Substitutions in a nanobody designed against an actinomycete transposase

The binder covered a mostly helical surface of the transposase IS116/IS110/IS902 C-terminal domain-containing protein from Actinomycetes, where a tryptophan and several aliphatic side chains lay among charged residues beside a short loop. All structures and binding outcomes were computational predictions, and none was measured experimentally.

Target sequence: MRGHPGNRAIQELPGVGPTLGAVFVAEIGDVHRFTDPSHLCSWAGLTPKHRESDTVVRRGHITKQGSKLVRWAAVEAIQRQPAGTKISVDRKRIEARRGRNIAKVAAARKLLTLVYYGLRDGQIRALAHHKAAA

Starting nanobody (VHH, 118 residues): EVQLVESGGGLVQPGGSLTLSCAASGFTISDDILAWYRQAPGKKRELVAGISDDGRKVYMDSVKGRFTISRDNAKNSVYLQMNSLRAEDTAVYYCAAYDYGPDLRDYWGQGTLVTVSS

Computed backbone of the complex, before any changes:
């Protein structure tokens, strides 16, 4: 993964280390095959509502099985989030209002959205602005 | 009662091999993602290898080519074959299972110690 600007960029995300970064790079592939972050999240099976409702929805857009690993990596990354990050703060707020499952999915979707931009742009603008201000 | 129980740890010389096993009880692993983690003294726990329900595998860079994760859904078990062991592989190894139901639960074993003496 050395020399991959997108891989380096996504490893700046809290909770994303070399191993999870490698999963995102390998399984997402060319991020441009997704029109926007929402399509990437849907491909990964991270929807706001129907995680448990479909009998075999896993058959839908999930091809090559790589989307399950991306979903796992996103959930693993948010479980490793430090307290106080925007993802963690928003997750707690959503959990209080909508319940744990909805909050986990929302947090995982936000993380994967930032992964999308990191892979696409070789940087994540929210983190770059934050780093520059330091 | 839900349990993951690791076994197969021990003392081994550098270059040697070990197979770690993890047996699940109280739930069925067939739809879960399974993973091995390790934690060396004074260090943070790190992901070593993962395997999806359809058999896709991921490894940390330092173990690629030396470690192989596998699952046997019929025996409700996950394995880590560790070859060409090095001193830096010394750690407590933990098995984990990830249920992607409504709560996105994870289950963890107690750990098994692997010591690679140099």
């Amino acid at each position: 993964m050395r020399g991959h600007p997108g891989n380096r960029a996504i490893q700046e995300l809290p909770g994303v280390g070399p191993t999870l970064g490698a999963v995102f790079v390998a399984e997402i592939g060319d991020v441009h095959r997704f029109t926007d972050p929402s399509h990437l999240c849907s491909w990964a099976g991270l929807t706001p509502k129907h995680r448990e409702s479909d009998t075999v929805v896993r058959r839908g857009h999930i091809t090559k099985q790589g989307s399950k690993l991306v979903r796992w990596a996103a959930v693993e990354a948010i479980q490793r989030q430090p307290a106080g990050t925007k993802i963690s703060v928003d997750r707690k707020r959503i959990e209080a209002r909508r319940g744990r499952n909805i909050a986990k999915v929302a947090a995982a979707r936000k993380l994967l959205t930032l992964v999308y931009y990191g892979l696409r742009d070789g940087q994540i603008r929210a983190l770059a602005h934050h780093k520059a201000a330091a | 009662e839900v349990q993951l129980v690791e076994s197969g740890g021990g003392l081994v010389q550098p270059g040697g091999s070990l197979t770690l096993s993890c047996a699940a009880s109280g739930f069925t692993i067939s739809d879960d993602i399974l993973a091995w983690y390790r934690q060396a003294p004074g260090k943070k726990r790190e992901l070593v290898a993962g395997i999806s329900d359809d058999g896709r595998k991921v490894y940390m860079d330092s173990v690629k080519g030396r470690f192989t994760i596998s699952r046997d859904n019929a025996k409700n078990s996950v394995y880590l074959q560790m070859n060409s062991l090095r001193a830096e592989d010394t750690a407590v190894y933990y098995c984990a299972a990830y249920d992607y139901g409504p709560d996105l639960r994870d289950y963890w074993g107690q750990g098994t110690l692997v010591t690679v003496s140099s």

Residues were numbered sequentially along each chain. Initially, binder residues I33, L47, Y98 and Y100 gathered around target W72, while binder D53 and R56 formed salt bridges. Each mutant was made from, and compared with, the best design at that point, termed the template.

1. Introducing D53Y into the binder decreased its predicted affinity for the target. In CDR2, D53 had rested against target K68 and formed a salt bridge with it. The mutant could not be placed reliably, but a neutral tyrosine would be unable to preserve that charge pairing.

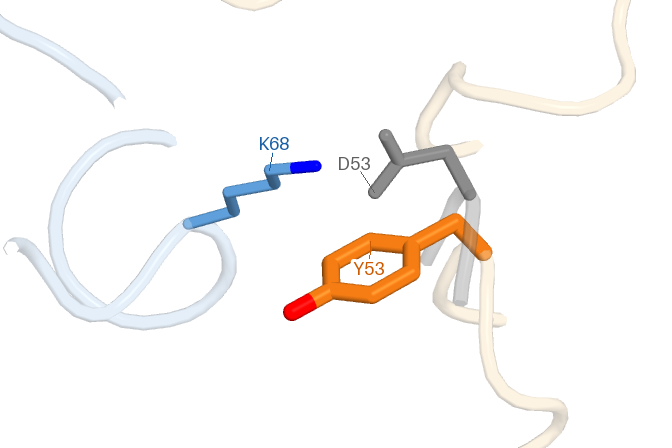
D53Y near target K68, with the old side chain in gray, the new one in orange and the target in blue. Here and below, any dashes link polar atoms that lie close in one sampled model; the text follows the consensus of the predictions, so the two can differ.

2. In silico, I33N lowered affinity for the target. I33 in CDR1 had lain against target W72, and no dependable binding mode emerged for the mutant. A polar amide was probably a poor replacement for a hydrocarbon side chain beside the indole ring.

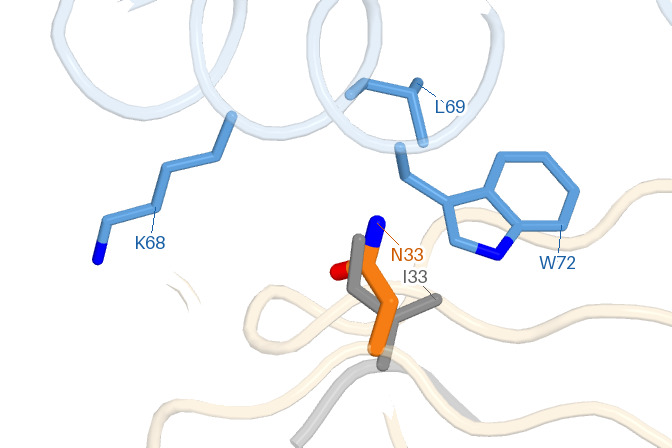
I33N with target K68, L69 and W72.

3. The modelled interaction of the R56V mutant lost strength against the template. R56 in CDR2 had formed a salt bridge with target E27. Valine offered neither the reach nor the charge for this, a plausible cause, although the mutant's position on the target was uncertain.

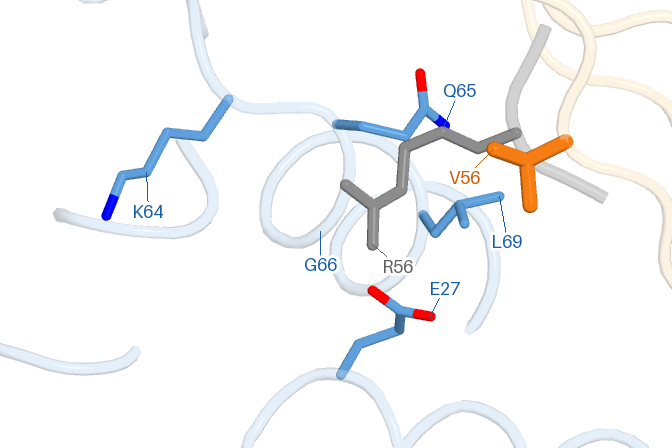
R56V with target E27, L69 and the K64–G66 loop.

4. For R56S, the predicted effect on binding was negative. This complex was also poorly defined. Taken with the valine result, it suggested that a small side chain, polar or otherwise, could not replace the arginine opposite target E27.

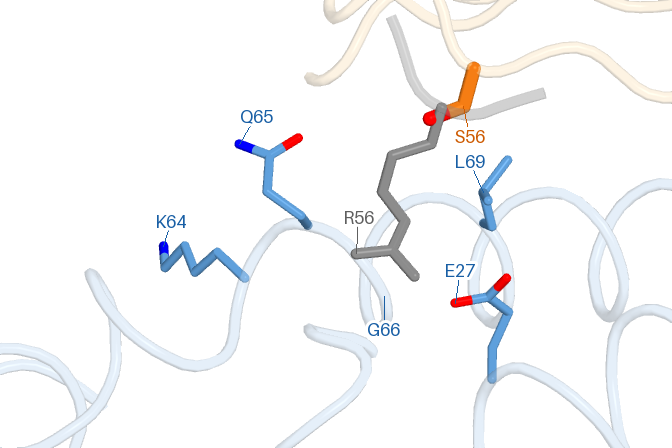
R56S with target E27, L69 and the K64–G66 loop.

5. Introducing Y98I greatly increased predicted affinity, and the mutant became the template. Both side chains at this CDR3 position touched target W72. Elsewhere, binder D103 gained a backbone hydrogen bond to target N101, while binder V58 lost contact with target W72. The smaller isoleucine may have let CDR3 settle more favorably, though the contacts did not fully account for so large a gain.

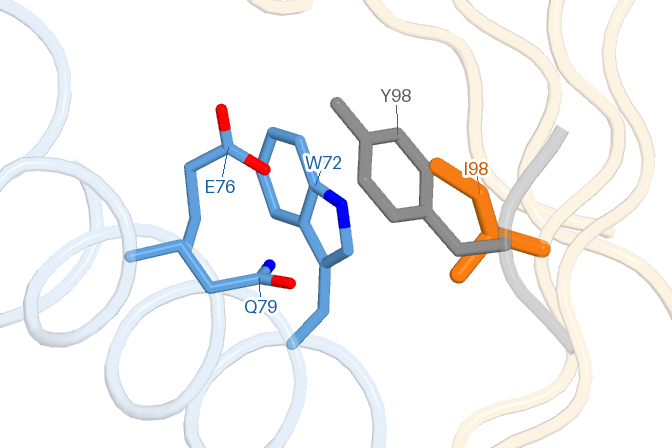
Y98I beside target W72, E76 and Q79.

6. In silico, I98V sharply lowered affinity. I98 had packed against target W72, whereas valine made no persistent contact, and the backbone hydrogen bond from binder D31 to target K68 also disappeared. With one carbon fewer, valine appeared too short for a site that suited isoleucine better than the bulkier tyrosine.

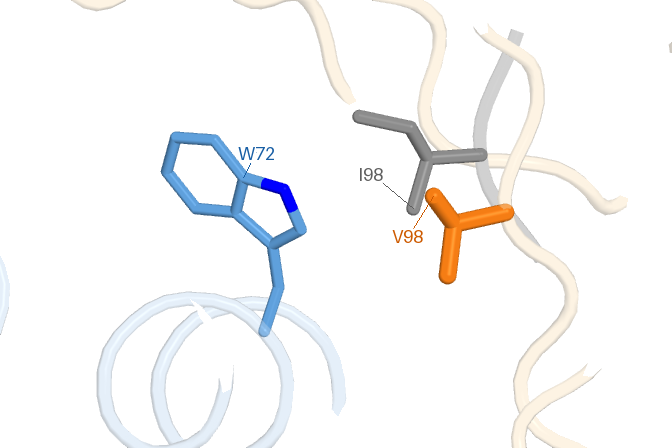
I98V beside target W72.

7. The computed interaction of the R56H mutant was far weaker than that of the template. Histidine retained the arginine's contact with target L69 but lost both the packing and the salt bridge with target E27, while binder V58 regained target W72. Being shorter and mostly neutral, histidine probably shared the shortcoming of valine and serine.

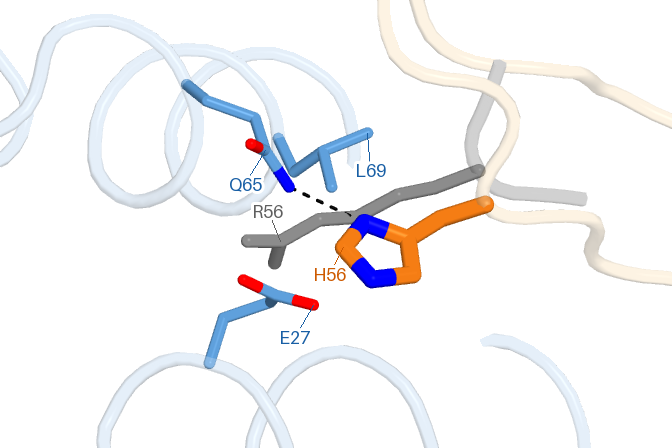
R56H with target E27, Q65 and L69.

8. The computed binding outlook for V58I was negative. This CDR2 side chain exchanged its contact with target V23 for one with target W72, and binder framework residue L47 came against target E76. The new contacts apparently did not make up for the original fit of valine.

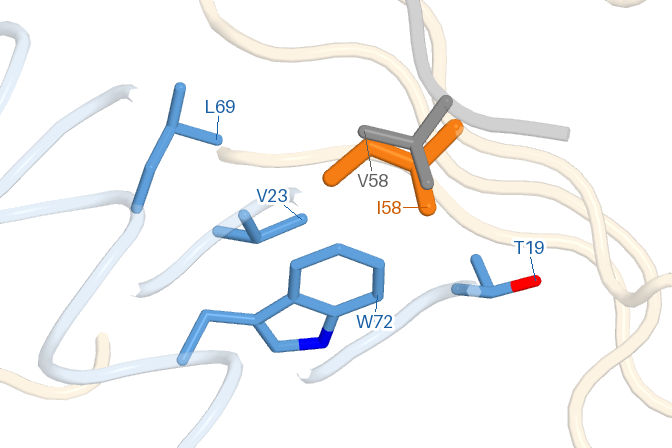
V58I among target T19, V23, L69 and W72.

9. Introducing V58N greatly decreased predicted affinity. Valine had made a nonpolar contact with target V23, and the mutant gave no trustworthy arrangement for comparison. Since asparagine is close to valine in size, its polarity was the likelier cause.

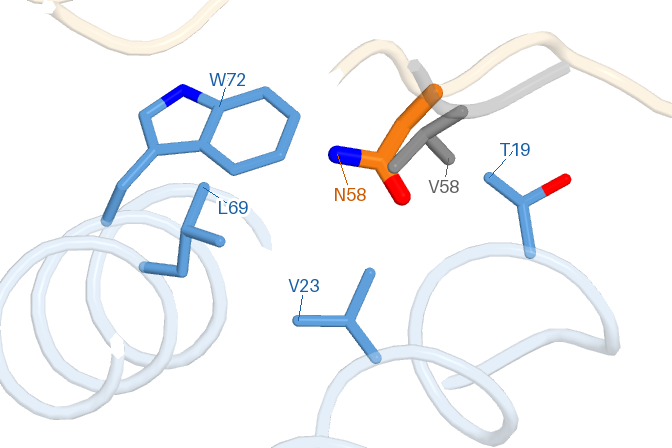
V58N among target T19, V23, L69 and W72.

10. In silico, Y100K markedly lowered affinity. Y100 in CDR3 had lain across target R71, W72 and V75, hydrogen bonding to target Q79 and, through its backbone, to target R71. The mutant's placement was unresolved, but lysine removed the broad ring and may have been repelled by the target arginine.

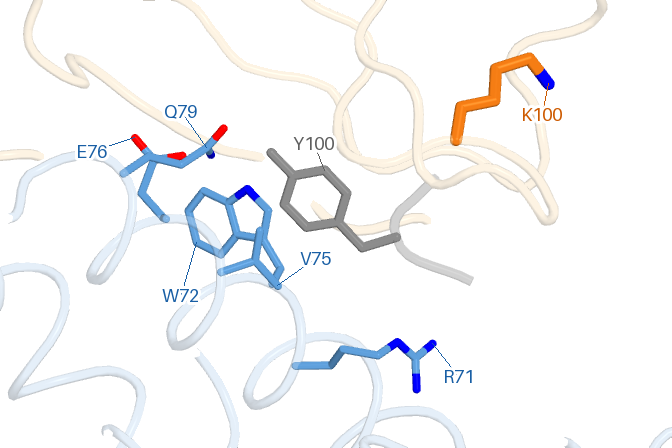
Y100K, superimposed on the template's pose, with target R71, W72, V75, E76 and Q79.

11. The modelled interaction of the L104F mutant gained strength over the template, and the substitution was carried forward. L104 in CDR3 had contacted target N101, K104 and V105. Phenylalanine kept these, reached target V75 and made a backbone hydrogen bond to target N101. Its larger surface seemed to outweigh the loss of the bond from binder D103 to target N101 and of the contact between binder S52 and target L69.

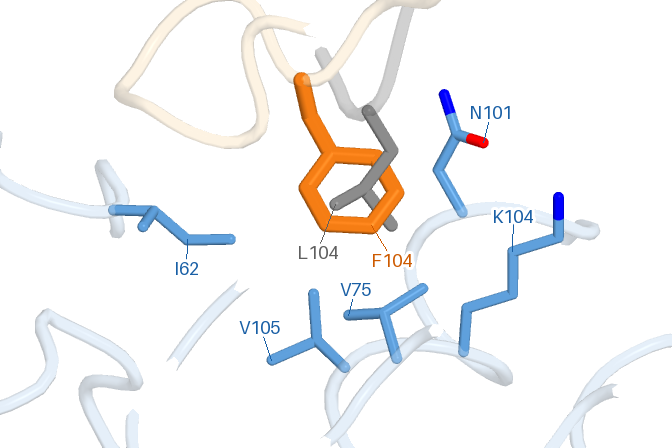
L104F with target V75, N101, K104 and V105.

12. For Y100L, the predicted effect on binding was strongly negative. Leucine still touched target R71 and W72 but lost target V75 and the backbone hydrogen bond to target R71. Binder F104 also lost its bond to target N101, although binder S52 regained target L69. Hydrophobicity alone thus seemed insufficient at this position.

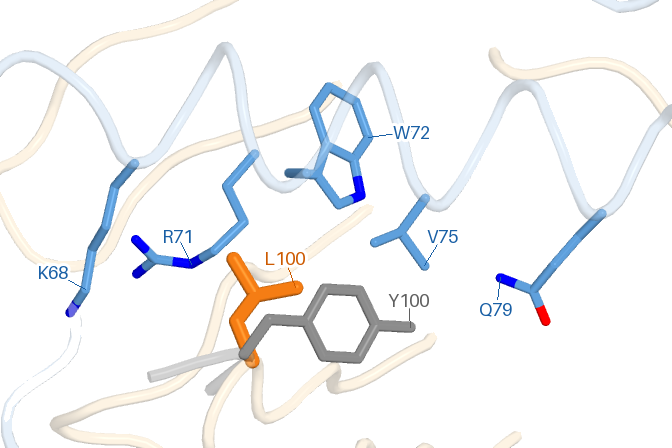
Y100L with target R71, W72 and V75.

13. Introducing F104Y into the binder decreased its computed affinity. Tyrosine kept target V75 and K104 and the backbone hydrogen bond to target N101, but no longer packed against target N101 or V105. The binder shifted, its Y100 traded target V75 for K68, and its D31 and Y59 lost backbone hydrogen bonds to target K68 and T19, respectively. The added hydroxyl may have been difficult to accommodate.

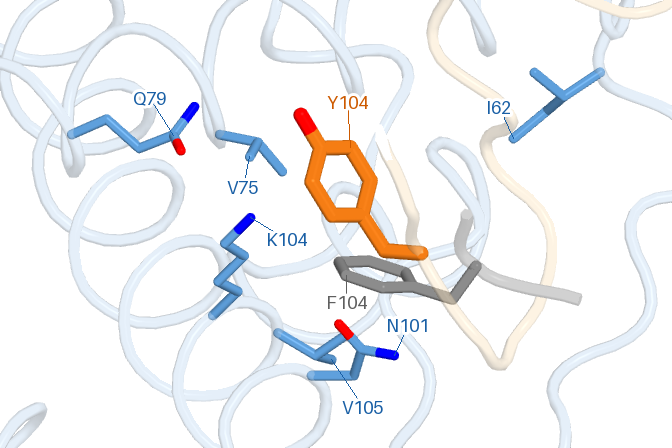
F104Y with target V75, Q79, N101, K104 and V105.

14. In silico, D54E raised affinity, and this mutant became the template. D54 in CDR2 had made no lasting contact, whereas glutamate lay against target Q65 and hydrogen bonded to the backbone of target G66. The extra methylene probably brought the carboxylate within reach of the loop. In addition, binder S52 returned to target L69, and binder D99 formed a salt bridge with target R71.

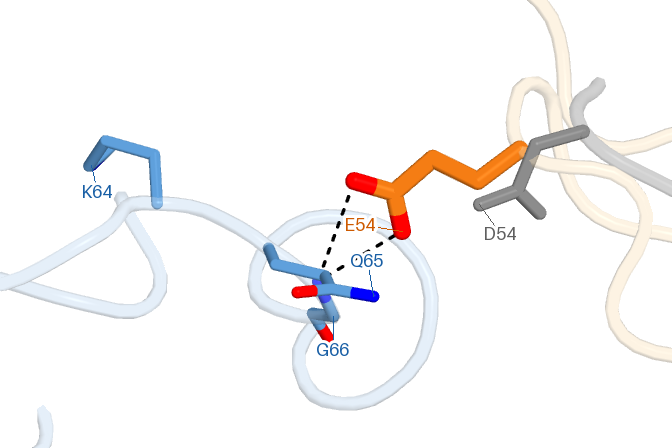
D54E beside target K64, Q65 and G66.

15. The predicted interaction of the D99E mutant lost considerable strength against the template. The salt bridge from this CDR3 position to target R71 gave way to glancing contacts with target K68 and R71. Binder E54 lost its bond to target G66, while binder V58 gained target W72. Because charge was conserved, the longer side chain presumably spoiled the geometry of the pair.

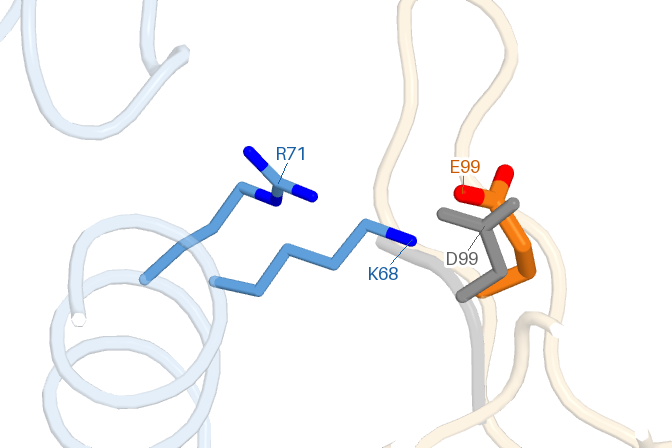
D99E beside target K68 and R71.

16. The computed outlook for F104Y, now on the template carrying E54, was strongly negative. Tyrosine stayed against target N101 and V105 but lost target V75 and K104 and the backbone hydrogen bond. The surviving contacts differed from those of mutant 13, yet in both backgrounds tyrosine covered only part of the phenylalanine site, suggesting a poorer fit.

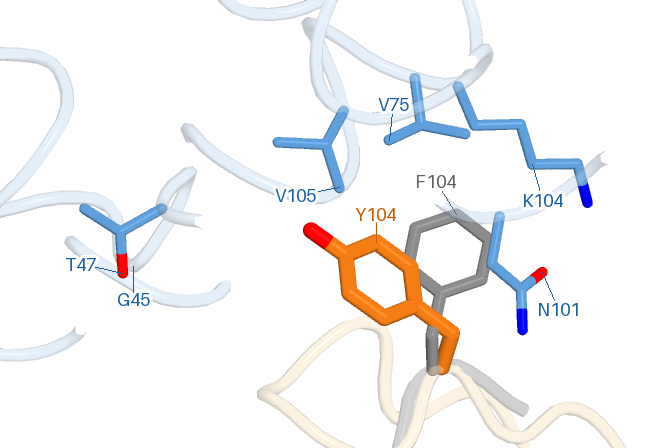
F104Y with target G45, T47, V75, N101, K104 and V105.

17. Introducing Y100E greatly decreased modelled affinity. Glutamate preserved the backbone hydrogen bond to target R71 and the packing against target R71 and W72, but lost target V75. Also lost were the bond from binder E54 to target G66, the contact of binder V58 with target L69, and the salt bridge from binder D99 to target R71. A charge complementary to the arginine apparently could not replace the ring.

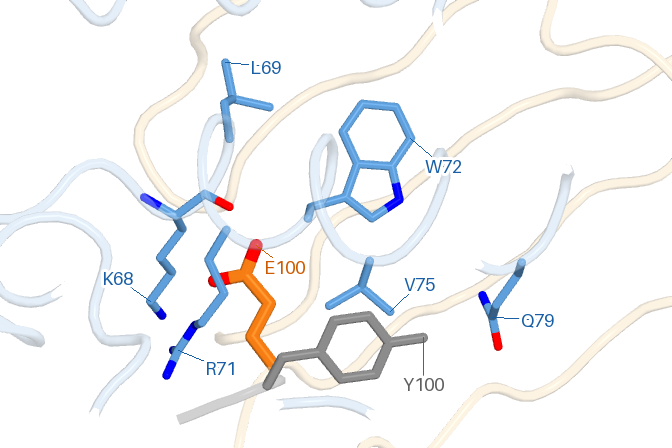
Y100E with target L69, R71, W72 and V75.

18. In silico, I33L lowered affinity. I33 had contacted target K68, L69 and W72, and leucine retained only the latter pair. Binder S52 also parted from target L69. As the side chains are isomers, the position of the branch probably mattered.

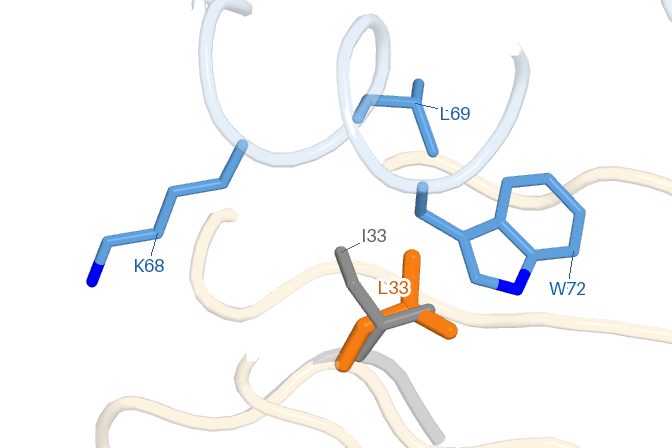
I33L with target K68, L69 and W72.

The best design was Y98I+L104F+D54E, which had a confidently modelled interface and was predicted to bind far better than the starting nanobody.

Final sequence: EVQLVESGGGLVQPGGSLTLSCAASGFTISDDILAWYRQAPGKKRELVAGISDEGRKVYMDSVKGRFTISRDNAKNSVYLQMNSLRAEDTAVYYCAAIDYGPDFRDYWGQGTLVTVSS

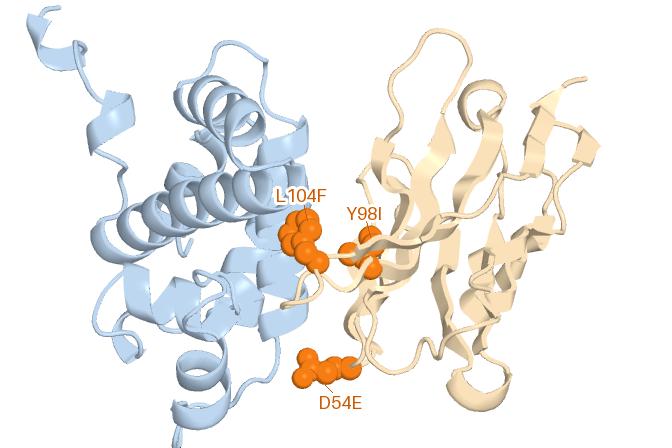
The final complex, with the target in pale blue, the binder in pale orange and the side chains of Y98I+L104F+D54E as orange spheres.

Overall, the predictions favored closely fitted nonpolar packing around target W72, supplied by binder I33, L47, I98 and Y100. Isoleucine was preferred to leucine or asparagine at position 33, and strongly preferred to tyrosine or valine at 98. Position 100 favored tyrosine, spanning target R71, W72 and V75, over aliphatic or charged replacements. Flanking this core, binder position 58 favored a small valine against target V23 and L69, and position 104 a phenylalanine reaching from target V75 to V105.

The favored polar contacts depended on both charge and length. Binder D53, R56 and D99 paired with target K68, E27 and R71, respectively, and binder E54 reached the backbone of target G66. Binder Y37 hydrogen bonded to target E76 but, like L47, was never varied. The predictions argued against removing the salt bridges, placing polar groups at binder positions 33, 58 or 104, and assuming that conservative substitutions were harmless: lengthening aspartate to glutamate helped at position 54 but was strongly disfavored at 99.